Engineer: The target is the flagellar protein FliJ from Lawsonia intracellularis: MAAFRFSLQQVLDYREQLSEQARVELAKVTAAVISEERKVKELQEAIHTQETNLRALDLNNIGERWLLENFIKGLQEDLRISLAQLQTLQNALKEAQGKVAQLAKEHKVLEKLKSKQAERHAKSERQKEQQNYDETASIRFNSKTF

The starting design is a 94-residue minibinder: MESPREIERYQRRIEFQIRRLRRLLRALRRMARAGRTSRRERESLERFERLVRFAERTARTVISQGLLPALEQFLESLAAISRIGEDLLRRIAR

Structure prediction before any mutation:
């Protein structure tokens, strides 16, 4: 009675390794997207707050208005940088999601093939055991006639 | 992408410049009490004091956000405020 051995087990193992790596990468990019989205939101709120403060200042507060205008300018540059980074991360997220999905599909195909081969092997082993029983009985019968 | 150490360096520079502005304001007040100042000089000192206090409040926001372009811009603004105070000090001291 021979143990089942999947002929493509090395390929299946390799695909599982790639799937794990892809899931790790997806988790990393997802966290980066969430972090950058939070940063963008905080920057937008900060700019809004300082614009409101600027509108509340007396026109005669020339120094204070100048200071806020410069601070807002710095925040706007920060927002521009963060928005560009977010777009890059969103593209990376799409790529990571696609890779996980494709590798999962490929792994499922191999698992299904493994299951089919295991079932055929079990059936073949049962048939061999029945034939051995039948052949043993036949040999014993023929011996007695001689 | 800016390193956390670079951000911390700018934050410390802003804190140092705020302390410097406070010292300058105190020096100006001492000179104004010790000598006669014109109405224009007193008005300029009042405006400078308001600006320094406003810069102190704004600095807390700038530091808490820790974003490098805004930190850099604010630090340059503090240098300009210091020059305003130093010019006022020279005018009162004449």

How does it sit?

Analyst: Structures and outcomes here are all computed, with nothing measured in a lab. On binder helix 2, R50 forms a salt bridge with target E64, F54 nestles against target L57, E64, L67 and L68, and T61 and V62 meet target F71. The binder's own L67, in a loop, touches target L43 and D78. On helix 3, A70 lies against target F71, G74 and L75, while S77, A80 and I81 cover target W66.

Engineer: What happens to binding if we go with binder mutations L51->V and Q65->Y?

Analyst: It is predicted to improve. V51 keeps target G63 but lets go of E64. Where Q65 only grazed target A46, F71 and L75, tyrosine rests against them, plausibly burying more nonpolar surface. Both mutations enter the template, our running best design.

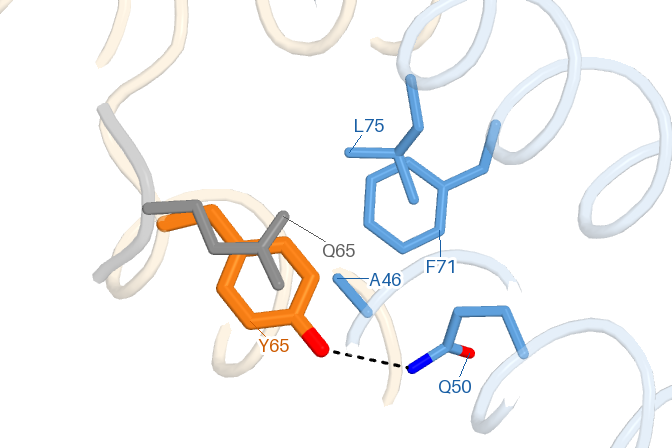
Q65->Y beside target A46, Q50, F71 and L75, with the old side chain gray, the new one orange and target residues blue. Here and below, any dashes link polar atoms that lie close in one sampled model; the text counts only contacts that most of the models share.

Engineer: Do V62->S and L67->Y disrupt association with the target?

Analyst: Yes, predicted association suffers badly, and no reliable pose emerges. Serine may be too polar to replace valine against target F71, or tyrosine may crowd target L43 and D78.

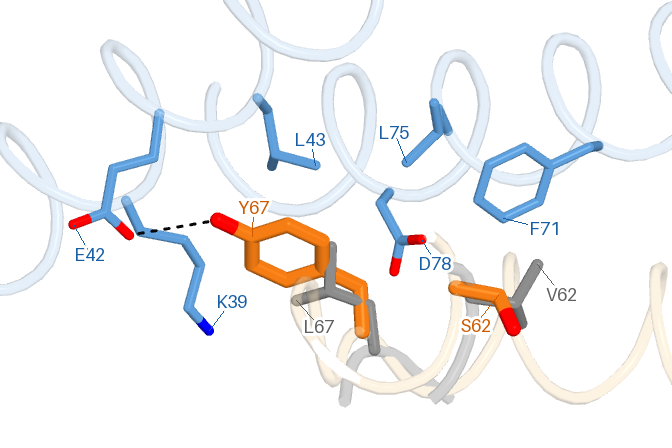
L67->Y and V62->S near target L43, F71 and D78.

Engineer: Would F54->V with L67->H likely compromise the binder's hold?

Analyst: Yes, likely severely, leaving its placement uncertain. Valine may be too short for the target leucines that F54 reached, though histidine also brings polarity beside target L43.

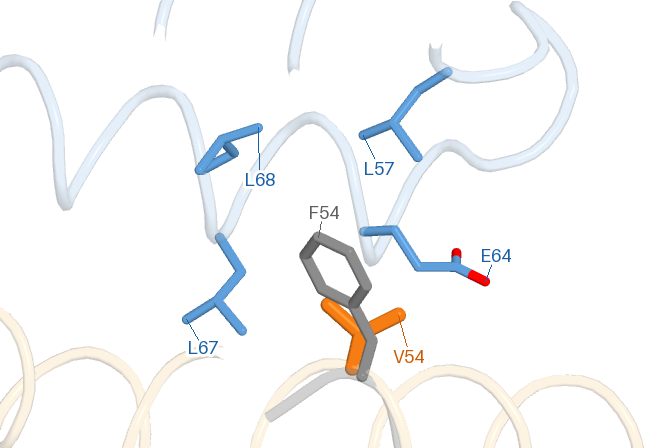
F54->V, overlaid on the template's pose, near target L57, E64, L67 and L68.

Engineer: What happens with E2->D and F54->Y?

Analyst: Predicted binding gets much weaker, with no dependable structure. Shortening E2 could break its salt bridge to target K39, and tyrosine's hydroxyl could be costly to bury among the target's leucines.

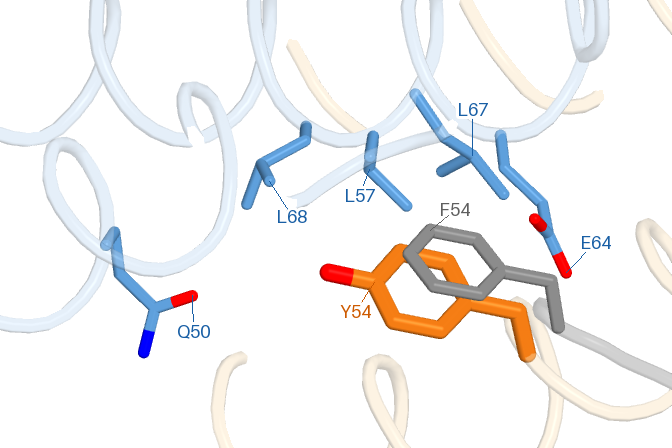
F54->Y near target L57, E64, L67 and L68.

Engineer: Do V62->W and S77->R disrupt association?

Analyst: Yes, heavily, in a prediction too uncertain to show contacts. V62 sat against target F71, while S77 touched target W66 and hydrogen-bonded to N70. Much larger side chains may not fit there.

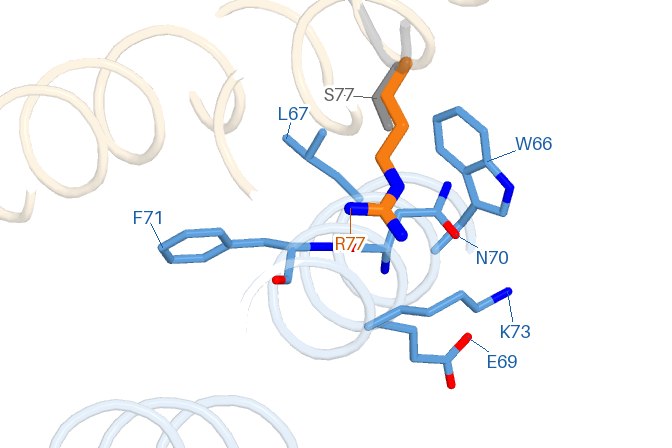
S77->R, overlaid on the template's pose, near target W66, L67 and N70.

Engineer: Would V51->Q and A70->M compromise the hold?

Analyst: Yes, the expected loss is large, and the binder finds no clear position. V51 touched target G63, and A70 faced target G74. Glycines let helices approach closely, so longer side chains could force them apart.

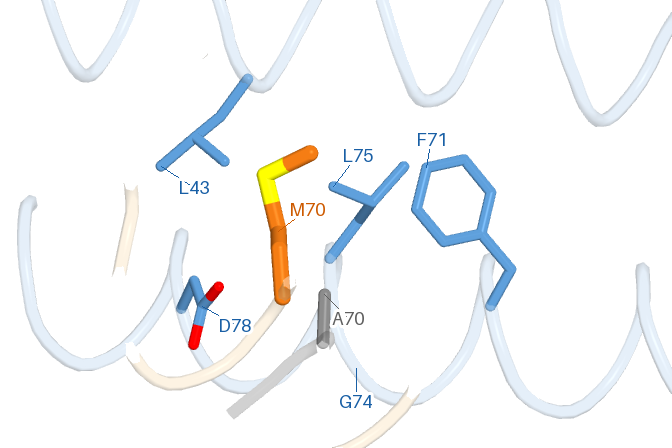
A70->M near target F71, G74, L75 and D78.

Engineer: What if we go with L67->M and S77->L?

Analyst: Modelled binding falls sharply, without a trustworthy pose. Leucine cannot make serine's side-chain hydrogen bond to target N70 and may crowd W66. Methionine could also fit poorly beside target L43.

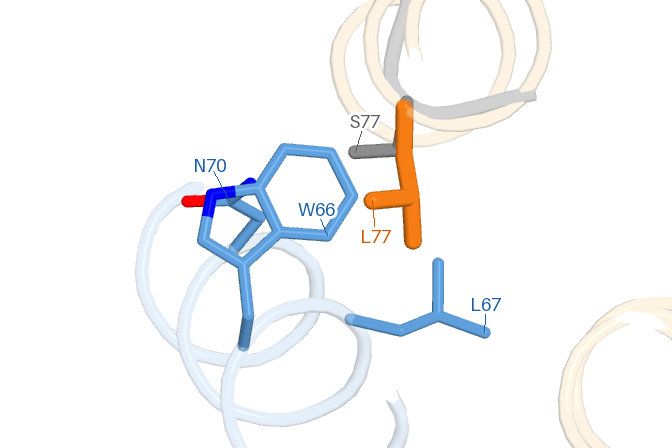
S77->L, overlaid on the template's pose, near target W66, L67 and N70.

Engineer: Do V62->A and L67->G disrupt association?

Analyst: No, the prediction is that they promote it. A62 still meets target F71, and G67 trades leucine's packing for a backbone hydrogen bond to target D78, perhaps through glycine's flexibility. Binder F74 gains target F71, Y65 shifts from target F71 and L75 toward E42, and A70 loses its backbone bond to target D78. The pair joins the template.

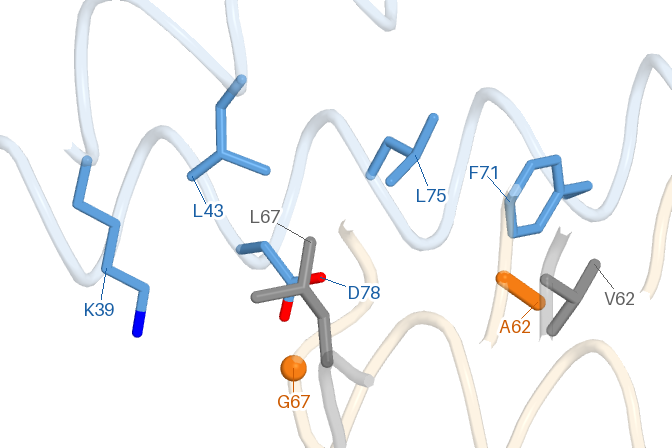
L67->G and V62->A near target L43, F71 and D78.

Engineer: Would F54->L and P69->A compromise the hold?

Analyst: Unlikely; it is expected to tighten. L54 gives up target L57 but keeps E64, L67 and L68. P69 leaned on target E77 and D78; alanine touches G74 and E77 and, having the backbone NH that proline lacks, can hydrogen-bond to D78. Binder A70 regains its bond there too. Both mutations carry forward.

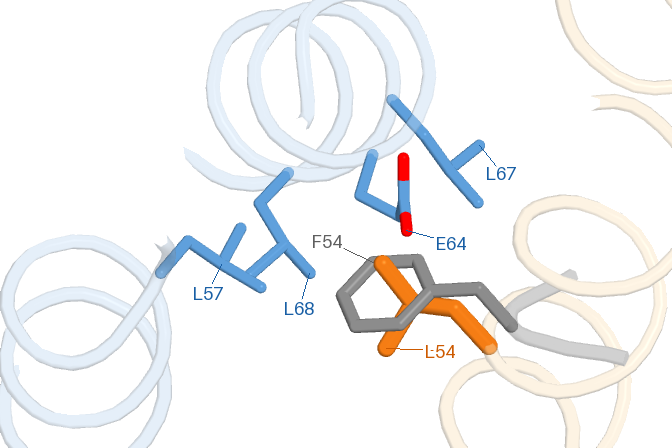
F54->L near target L57, E64, L67 and L68.

Engineer: What happens to binding with L54->K and A55->K?

Analyst: It is computed to weaken greatly, and the pose is unresolved. L54 lay against target L67 and L68, and A55 brushed that same L67. Two charges probably suit this oily patch poorly, despite target E64 nearby.

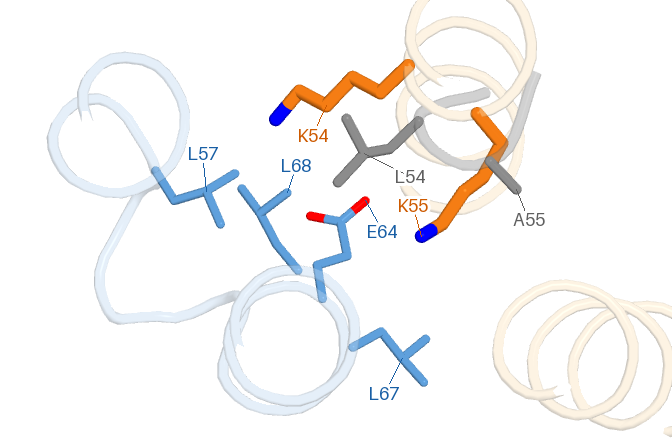
L54->K and A55->K near target L57, E64, L67 and L68.

Engineer: Do A62->G and A70->R disrupt association?

Analyst: Yes, severely, with no convincing arrangement predicted. Glycine removes the methyl against target F71 and may loosen the binder's helix, while arginine probably lacks room opposite target G74.

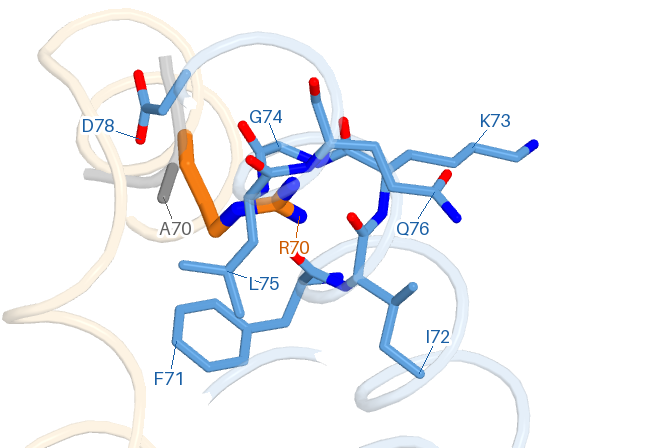
A70->R, overlaid on the template's pose, near target F71, G74, L75 and D78.

Engineer: Would G67->S and I81->P compromise the hold?

Analyst: Yes, the modelled hold weakens. S67 still hydrogen-bonds to target D78. But where I81 pressed against target W66 and L67, proline only skims the latter, and binder L54 and F74 lose that leucine too. Proline may be distorting helix 3.

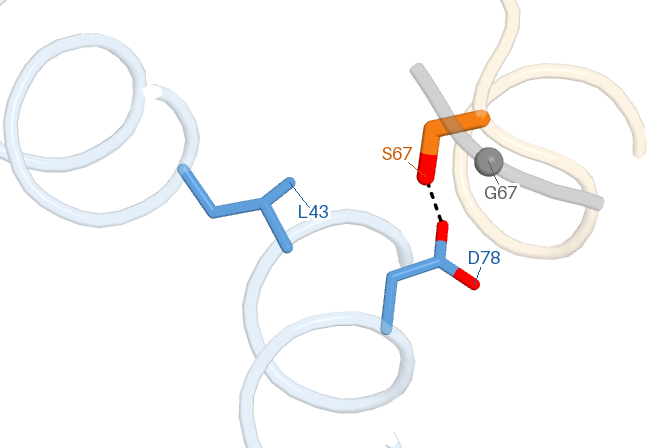
G67->S near target L43 and D78.

Engineer: What happens in a round with R50->Y and A70->Q?

Analyst: Predicted binding gets far weaker, and the new contacts cannot be trusted. Tyrosine cannot keep the salt bridge to target E64, and glutamine again puts bulk opposite target G74.

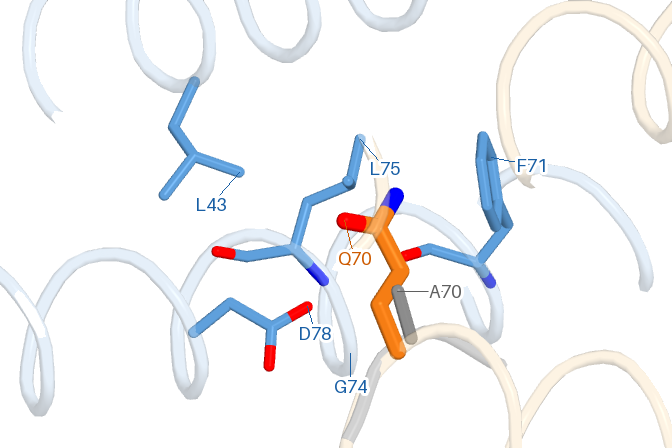
A70->Q, overlaid on the template's pose, near target F71, G74, L75 and D78.

Engineer: Do L54->W and T58->I disrupt association?

Analyst: No, computed association is about the same. W54 gains target N53 and L57 but leaves L67. T58 touched only target F71, and isoleucine adds L67 and L68, while binder F74 loses target F71. The extra contacts bring no evident benefit, so the template stays.

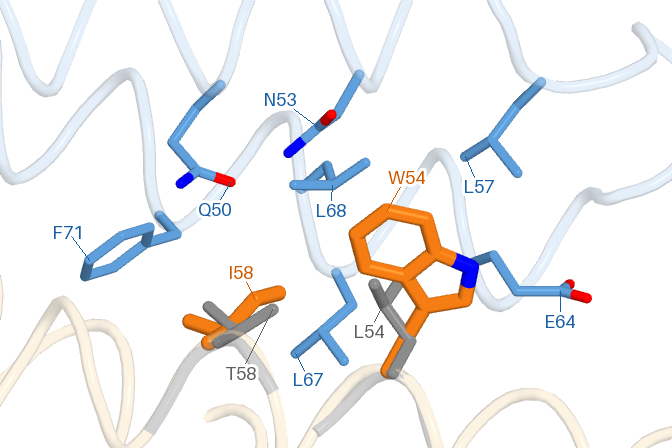
L54->W and T58->I near target N53, L57, L67, L68 and F71.

Engineer: Would Y65->L and R94->A compromise the hold?

Analyst: Unlikely; the predicted hold hardly moves. L65 keeps target A46 while losing E42, and binder position 94 has no consistent contact either way. Neither mutation is kept.

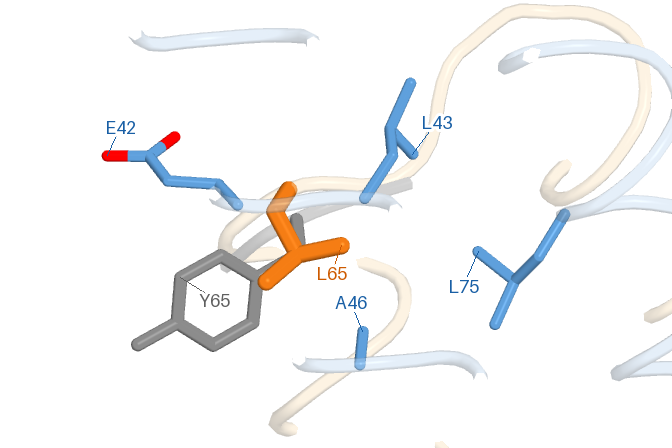
Y65->L near target E42, L43, A46 and L75.

Engineer: What happens with Y65->V and A69->P?

Analyst: Nothing really; modelled binding is roughly unchanged, and the template stands. Valine only grazes target E42 and A46. Proline touches target D78 without alanine's hydrogen bond, and binder A70 loses target F71. The contacts don't explain why this costs so little, which cautions against crediting A69 alone for the earlier gain.

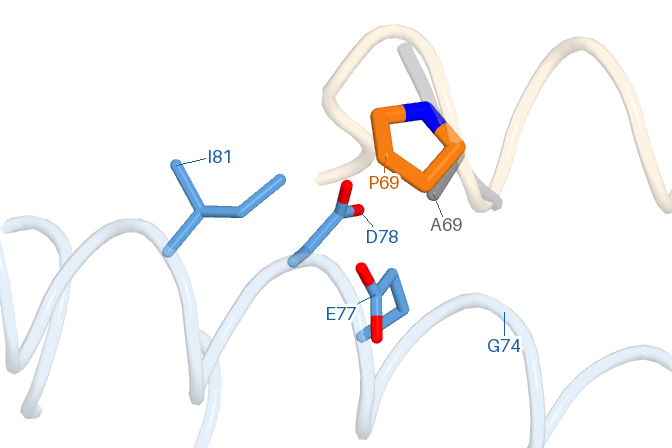
A69->P near target G74, E77 and D78.

Engineer: Which design comes out best?

Analyst: The template carrying L51->V, F54->L, V62->A, Q65->Y, L67->G and P69->A, predicted to bind far better than the start: MESPREIERYQRRIEFQIRRLRRLLRALRRMARAGRTSRRERESLERFERVVRLAERTARTAISYGGLAALEQFLESLAAISRIGEDLLRRIAR

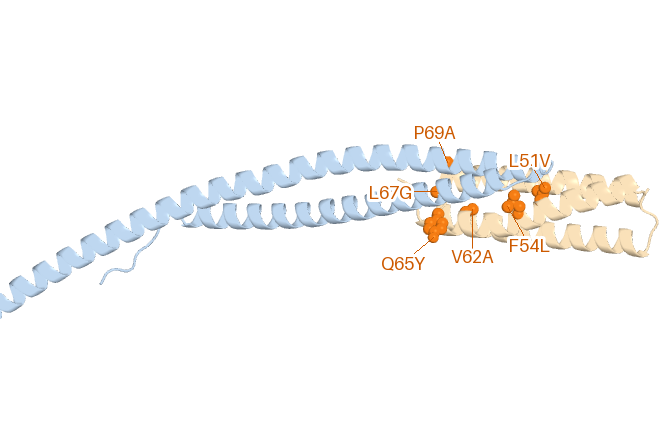
The whole final complex, with the target pale blue, the binder pale orange and side chains that differ from the start as orange spheres.

Engineer: What does this target want from a binder?

Analyst: The predictions favor a close, largely nonpolar fit, though mutations came in pairs, so each position's role is inferred. Binder position 54 suits a hydrophobic side chain against target L67 and L68: leucine serves, and tryptophan is tolerated alongside I58. Binder T58, T61, A62 and F74 surround target F71, and S77, A80 and I81 cover target W66. Binder R50 pairs with target E64, while the backbone of G67, A69 and A70 engages target D78.

Small residues are favored at binder positions 62, 67, 70 and 77, whereas 65 and 69 look more forgiving. The predictions argue against bulk at 70 or 77, lysines at 54 and 55, valine or tyrosine at 54, serine, glycine or tryptophan at 62, and proline at 81.